A phenylalanine sits in a loop of Candida albicans adenosine 5'-monophosphoramidase HNT1, offering its flat ring to a binding partner. With a proline and several isoleucines, it forms a hydrophobic patch bordered by polar side chains. A 65-residue, three-helix minibinder was modelled against this patch.

Target sequence: MASHASCIFCKIIKGEIPSFKLIETAKTYSFLDIQPIAEAHVLIIPKHHGAKLHNIPDDYLSDILPVVKKLTKVLKLDENNTPEGEGYNVLQNNGRIAHQVVDHVHFHLIPKKDEATGLGVGWPAEATDFDKLGKLHEKLKEELAKVDNEKL

Starting binder: MTRKQMESFAELLEMLAKRSPKTAKEYAKYMLKKYAKSLEDDDDDDELDREFVRMLREFLARLDQ

A model of the two together, with the target as the first chain:
Amino acid sequence: MASHASCIFCKIIKGEIPSFKLIETAKTYSFLDIQPIAEAHVLIIPKHHGAKLHNIPDDYLSDILPVVKKLTKVLKLDENNTPEGEGYNVLQNNGRIAHQVVDHVHFHLIPKKDEATGLGVGWPAEATDFDKLGKLHEKLKEELAKVDNEKL
Amino acid sequence: MTRKQMESFAELLEMLAKRSPKTAKEYAKYMLKKYAKSLEDDDDDDELDREFVRMLREFLARLDQ
Repeated sequence: MASHASCIFCKIIKGEIPSFKLIETAKTYSFLDIQPIAEAHVLIIPKHHGAKLHNIPDDYLSDILPVVKKLTKVLKLDENNTPEGEGYNVLQNNGRIAHQVVDHVHFHLIPKKDEATGLGVGWPAEATDFDKLGKLHEKLKEELAKVDNEKL
Repeated sequence: MTRKQMESFAELLEMLAKRSPKTAKEYAKYMLKKYAKSLEDDDDDDELDREFVRMLREFLARLDQ
């Protein structure tokens, strides 16, 4: 299990720094955020150290979302089955401009109890240029073919 | 408490103080309350716990300057 001596989250996983621990598996560690943006803001992290999502082995990534789902039950976030009312966000940021502060992959589970609390998200959508979108789509299909042909 | 745990928590507090002095102060106060009460209930051990409490008090005093 990869670990870095200077990483705050690795120290939390090892018990060197205390945390408000919740669910722990062989591959995943979860705990309360001490700077929450909503009551019961949870962090869920792989035990394998890696700065960005693409640096984490797939088997560690596949263990994350089942833990997040179980935490929604613990927090009673699974009780609203309508589009209206209470919800939650699951967020993972990669890089400083995407608001990543700690260089260890972490997923946020953030309750959204009403429009005034929780994560404030701007959605500054631009007008669609469908010719540009179509050209982008063709380019990305070519790139997908290259990735699919990599046996490694 | 071990010396590594005390040193790692001190490092965490210094990092938090740069980003959010309020959070650093409140977390130090929380740990101080927890460990100071434990020391009053158990008179005869844990030199590291006493050192930790002193560290927390000094940290809080620095933030108040």

A script chose the mutations, applying each set to the best design so far. Every structure here was computed, and every binding outcome was inferred from those structures, with nothing measured.

At the start, the binder's first helix ran along the target's Ile8, Lys11 and the loop from Gly15 to Pro18, then reached Ile34, Gln35 and Val101. Its second helix met the target's Pro18, Phe20, Ile34 and Gln35.

## Variant 1: Leu16Tyr/Ser20Asn

Leu16Tyr/Ser20Asn was predicted to diminish binding relative to the starting design. The binder's Leu16, in the first helix, had rested against target Ile34, while its loop residue Ser20 only grazed target Gln35. The variant could not be placed reliably on the target, so its new contacts were unknown. Tyrosine may have been too bulky for the leucine's space, though the asparagine could also have contributed.

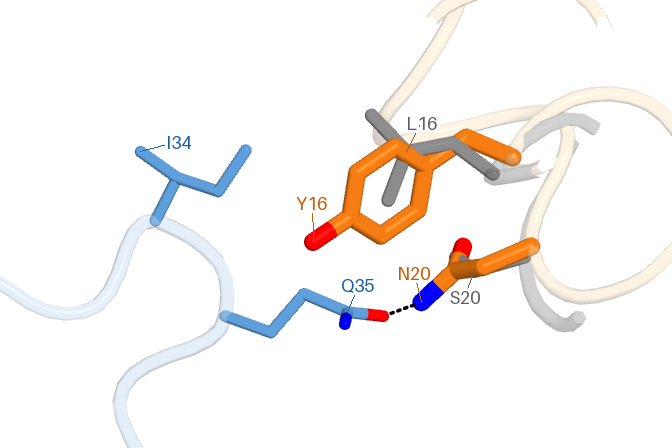
Leu16Tyr/Ser20Asn near target Ile34 and Gln35, with old side chains in gray, new ones in orange and target residues in blue. Each close-up shows one of several predicted models, with close polar atoms joined by dashes; some don't hold up in repeat predictions, and the text doesn't count them.

## Variant 2: Leu12Tyr/Tyr27Met

Predicted binding fell sharply with Leu12Tyr/Tyr27Met. Leu12 in the binder's first helix had touched target Ile17. Tyr27 in its second helix had lain against target Phe20 and Ile34 and hydrogen-bonded to the backbone of Pro18. No dependable bound arrangement emerged. Plausibly, flexible methionine was a poor substitute for a ring, or the new tyrosine brought a hydroxyl into hydrophobic surroundings.

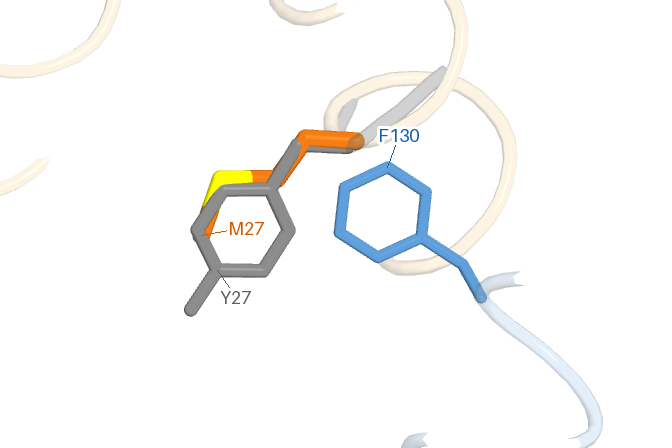
Tyr27Met with target Phe130, the old binder overlaid on the new pose.

## Variant 3: Gln5Lys/Ser8Phe

The first-helix pair Gln5Lys/Ser8Phe was predicted to diminish binding greatly. The binder's Gln5 had hydrogen-bonded to the backbone of target Gly15 and leaned on Glu16, and its Ser8 had nestled against target Glu16 and Ile17. The variant's position was uncertain, but a phenyl ring needs much more room than serine, and lysine cannot reproduce the bonding geometry of an amide.

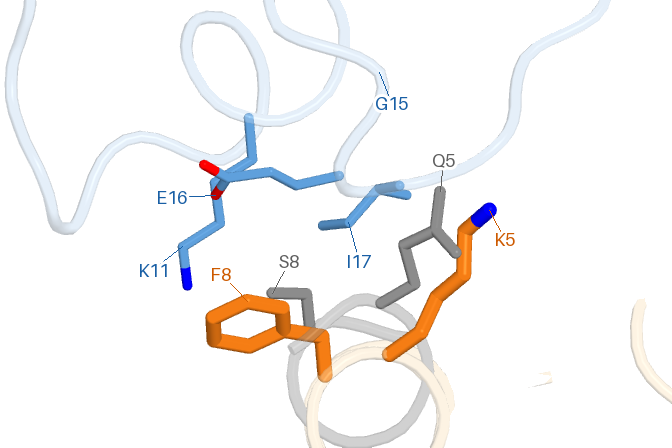
Gln5Lys/Ser8Phe beside target Lys11, Gly15, Glu16 and Ile17.

## Variant 4: Ser8Leu/Arg19His

With Ser8Leu/Arg19His, binding was predicted to diminish. The binder's small Ser8 again grew larger, and its Arg19, which had hydrogen-bonded to target Gln35 and touched Val101, became shorter. Crowding at one position or lost reach at the other could explain the result, although there was no trustworthy complex in which to check.

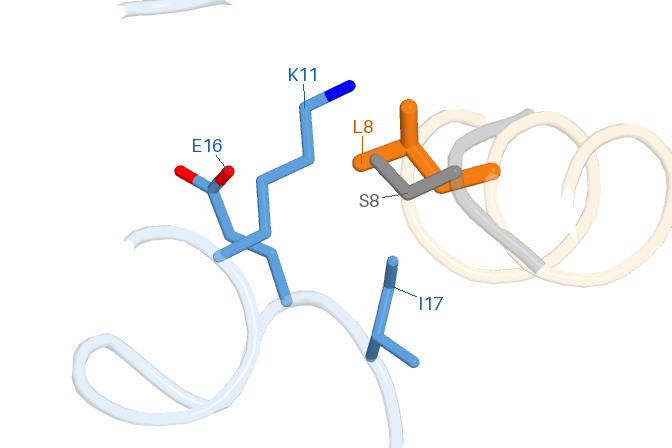
Ser8Leu beside target Lys11, Glu16 and Ile17.

## Variant 5: Glu11Asp/Thr23Gln/Tyr30Met

A large loss of binding was predicted for Glu11Asp/Thr23Gln/Tyr30Met. The binder's Glu11 had formed a salt bridge with target Lys11, while its second helix had set Thr23 against target Gln35 and Tyr30 against target Phe20. Aspartate keeps the charge but shortens the reach, glutamine is longer than threonine, and methionine gives up ring-to-ring contact. Any of these might explain why the model found no convincing fit.

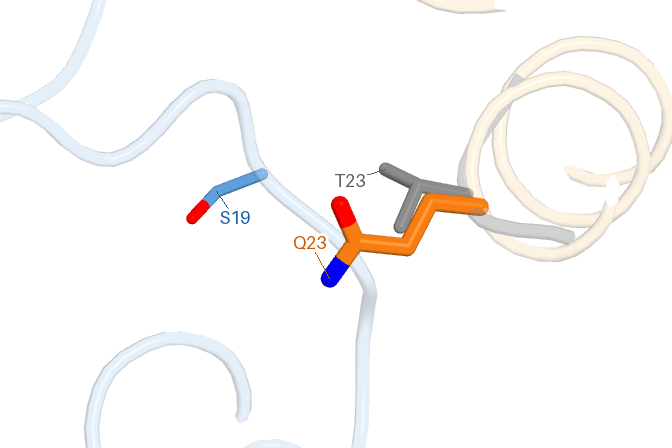
Thr23Gln with target Ser19, the old binder superimposed on the new pose.

## Variant 6: Lys18Gln/Arg50Lys/Phe52Ala

Lys18Gln/Arg50Lys/Phe52Ala was also predicted to diminish binding. The binder's Lys18, in the first helix, and Arg50 and Phe52, in the third, had made no consistent contact with the target, yet the variant's placement became unreliable. The contacts did not explain this result.

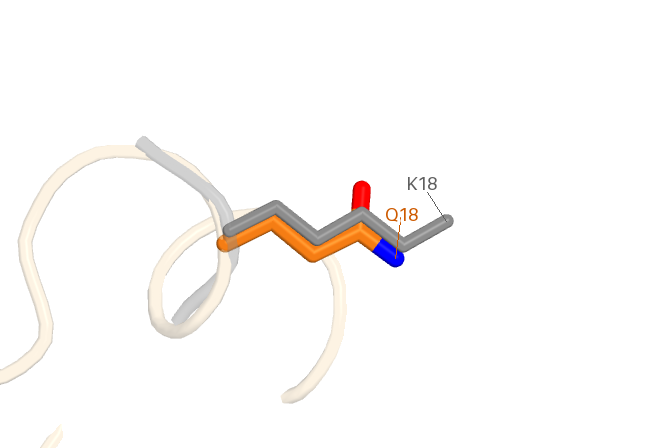
Lys18Gln, with no target residue close enough to draw.

## Variant 7: Lys4Trp/Met15Gly/Ser20Gln

Modelled binding diminished steeply with Lys4Trp/Met15Gly/Ser20Gln. The binder's Lys4 had formed a salt bridge with target Glu16, its Met15 had covered target Ile8, and its Ser20 had been marginal. No clear docking remained. Tryptophan removes the charge and adds bulk, while glycine removes a hydrophobic side chain and tends to loosen helices, so both were reasonable suspects.

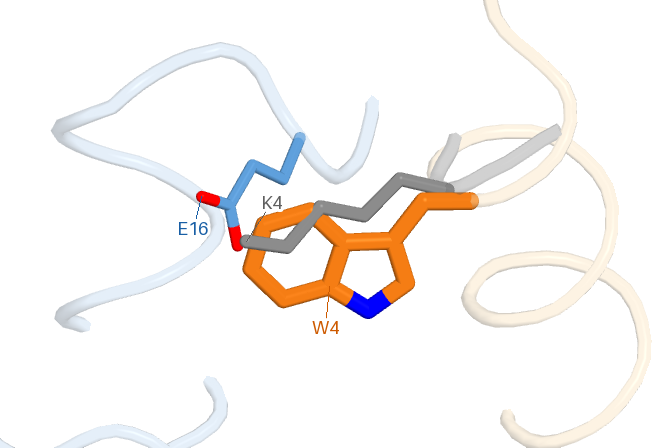
Lys4Trp next to target Glu16.

## Variant 8: Gln5Pro/Tyr27Phe/Leu63Met

Gln5Pro/Tyr27Phe/Leu63Met was predicted to diminish binding, leaving the starting binder as the best design so far. The mutations removed the side-chain groups through which binder Gln5 and Tyr27 could bond to the target backbone, and proline can also distort a helix. Leu63, in the binder's third helix, had no regular target contact. With the bound position unresolved, no single mutation could be blamed.

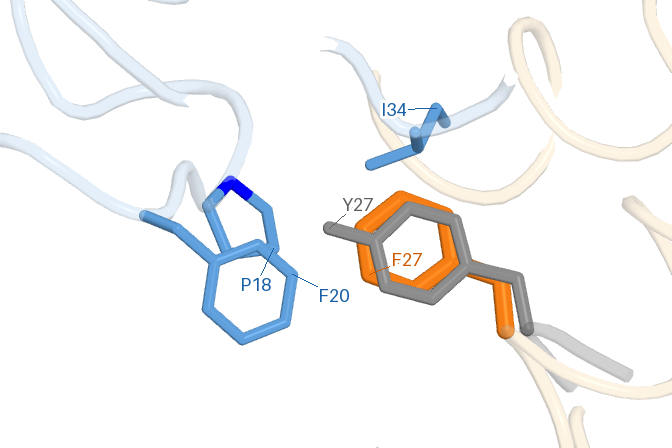
Tyr27Phe among target Pro18, Phe20 and Ile34.

## Variant 9: Lys4Ile/Leu12Phe/Tyr27Phe

Lys4Ile/Leu12Phe/Tyr27Phe was predicted to boost binding and became the best design so far. Where binder Leu12 had touched only target Ile17, Phe12 also reached Ile8 and Ile34. Binder Ile4 stayed against target Glu16 without the salt bridge, and binder Phe27 stayed against target Phe20 and Ile34 without the backbone hydrogen bond.

Elsewhere on the binder, Ser20 gained a hydrogen bond to target Gln35, Thr23 met target Ile34, and Met31 met target Pro18. Its Ser8 lost contact with target Ile17, and its Leu16 with target Ile34.

The broader hydrophobic contact of Phe12 was an appealing explanation, though it was never tested alone. Tyr27Phe had now appeared in both a loss and a gain, suggesting that the accompanying mutations made the difference.

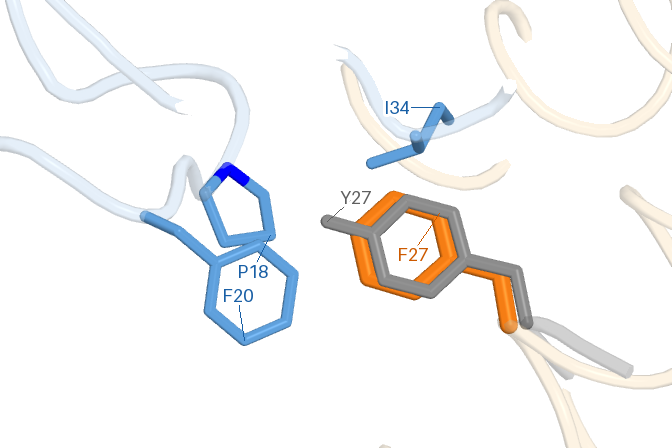
Tyr27Phe shown with target Pro18, Phe20 and Ile34.

## Variant 10: Met6Ile/Asp49Phe/Arg50Lys

Adding Met6Ile/Asp49Phe/Arg50Lys boosted predicted binding again, and all three were carried forward. Neither position 6 in the binder's first helix nor positions 49 and 50 in its third engaged the target steadily, before or after. Binder Ser8 did gain a hydrogen bond to target Glu16, so a subtle change in how the helices sat may have helped indirectly.

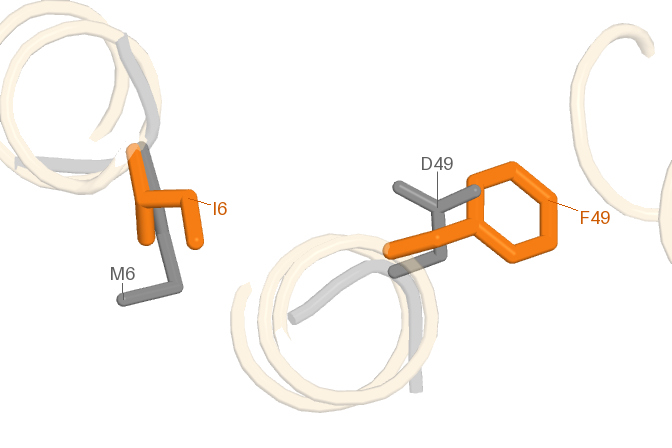
Met6Ile/Asp49Phe, with no target residue near enough to show.

## Variant 11: Ser8His/Met15Tyr/Met31Val

Against the best design so far, Ser8His/Met15Tyr/Met31Val was predicted to diminish binding severely, and it was dropped. Binder Ser8 had bonded to target Glu16, while binder Met15 and Met31 had touched target Ile8 and Pro18, respectively. The new complex was too uncertain to read. Rigid rings may have crowded the first helix's contact face, and valine may have fallen short of the target proline.

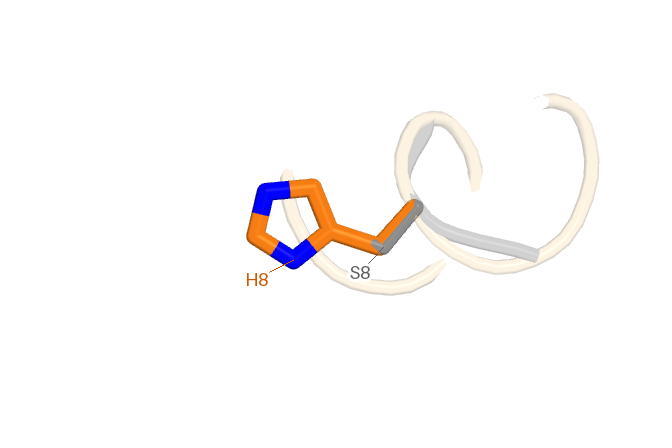
Ser8His, with the old binder overlaid on the new pose and no target residue close enough to draw.

## Variant 12: Ile6Val/Asp42Gly

Ile6Val/Asp42Gly left predicted binding essentially unchanged and was not kept. Binder position 6 and loop position 42 lacked lasting target contacts in either form. Binder Arg19 picked up a contact with target Val101, while binder Ser8 lost its hydrogen bond to target Glu16, changes that may have offset each other.

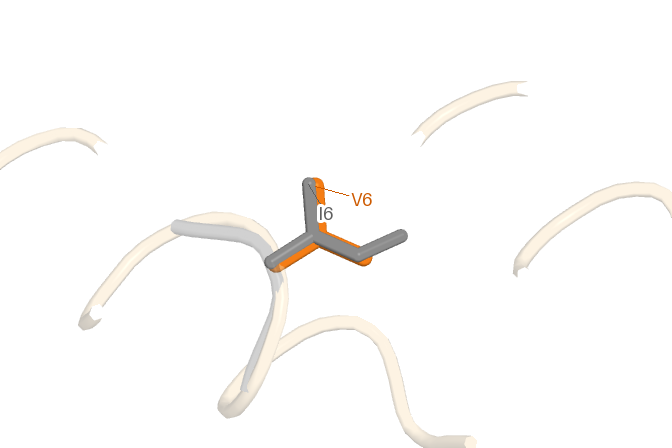
Ile6Val, with no target residue within drawing range.

## Variant 13: Lys29Arg/Phe52Ala/Leu60Ile

A boost in binding was predicted for Lys29Arg/Phe52Ala/Leu60Ile, which became the best design so far. These positions, in the binder's second and third helices, held no steady contact with the target before or after. Binder Phe27 now reached target Pro18, while binder Thr23 slipped off target Ile34. Repacking within the binder was a possible cause, but the contacts alone did not account for the gain.

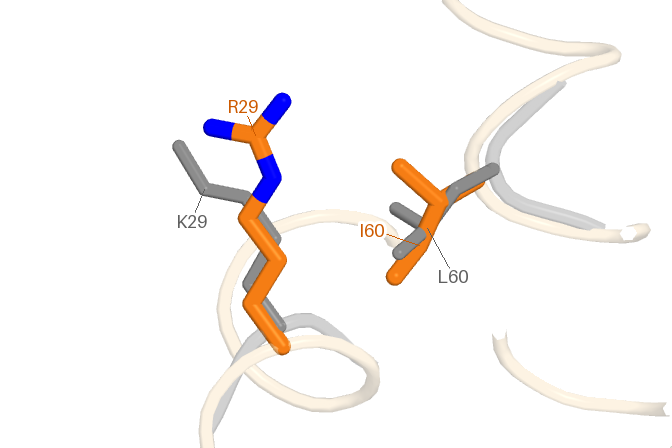
Lys29Arg/Leu60Ile, with no target residue near enough to appear.

## Variant 14: Lys18Gln/Glu26Gly

Lys18Gln/Glu26Gly was predicted to boost binding slightly, and both mutations were retained. They removed a charge from each of the binder's first two helices, at positions that never settled against the target. Binder Thr23 regained its contact with target Ile34, which may have contributed to the small improvement.

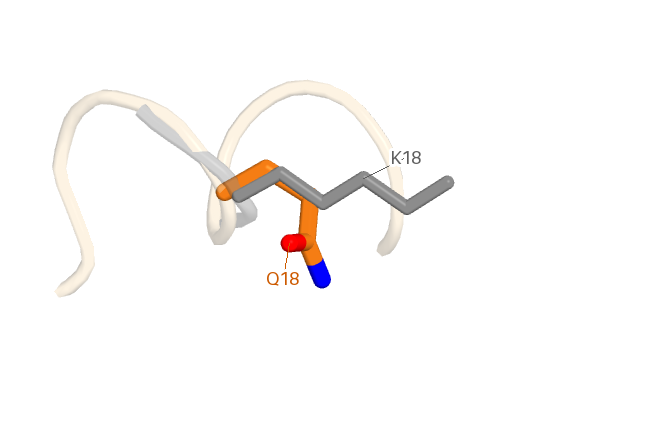
Lys18Gln, with no target residue close enough to be included.

## What this target wants

Variant 14 was the best design overall, with far better predicted binding than the start.

Final binder: MTRIQIESFAEFLEMLAQRSPKTAKGFARYMLKKYAKSLEDDDDDDELFKEAVRMLREFIARLDQ

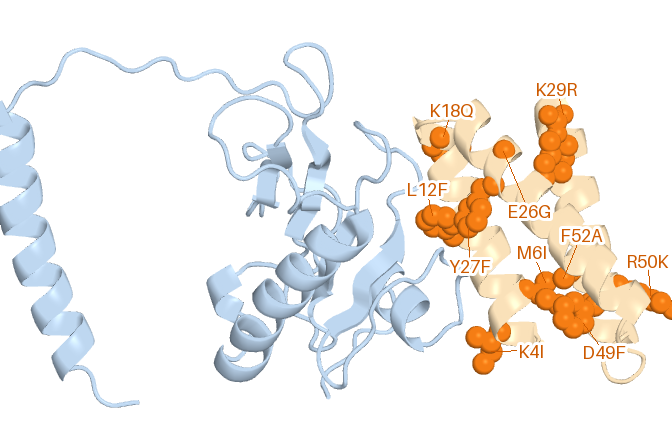
The whole final complex, with the target in pale blue, the binder in pale orange and side chains that differ from the start as orange spheres.

It carried Lys4Ile/Met6Ile/Leu12Phe/Lys18Gln/Glu26Gly/Tyr27Phe/Lys29Arg/Asp49Phe/Arg50Lys/Phe52Ala/Leu60Ile. That included every mutation from the rejected variant 6, a reminder that a result in one sequence need not carry over to another.

The predictions favored a hydrophobic center. On the binder, Phe12 spanned target Ile8, Ile17 and Ile34, and Phe27 covered target Pro18, Phe20 and Ile34. Around them, the ring of Tyr30 met target Phe20, flexible Met15 and Met31 met target Ile8 and Pro18, and compact Thr23 met target Ile34 and Gln35.

At the rim, the favored designs kept polar partners: binder Gln5 for the backbone of target Gly15, binder Ser8 for target Glu16, and binder Glu11 for target Lys11. The binder's charge at position 4 and hydroxyl at position 27 were dispensable in the models.

Because mutations always came in groups, the warnings are tentative. The predictions went against variants that enlarged the binder's Ser8, replaced its Gln5 or Met15, or removed its aromatic rings at positions 27 or 30. They favored close aromatic packing on the target's hydrophobic patch, with a small polar side chain beside target Glu16.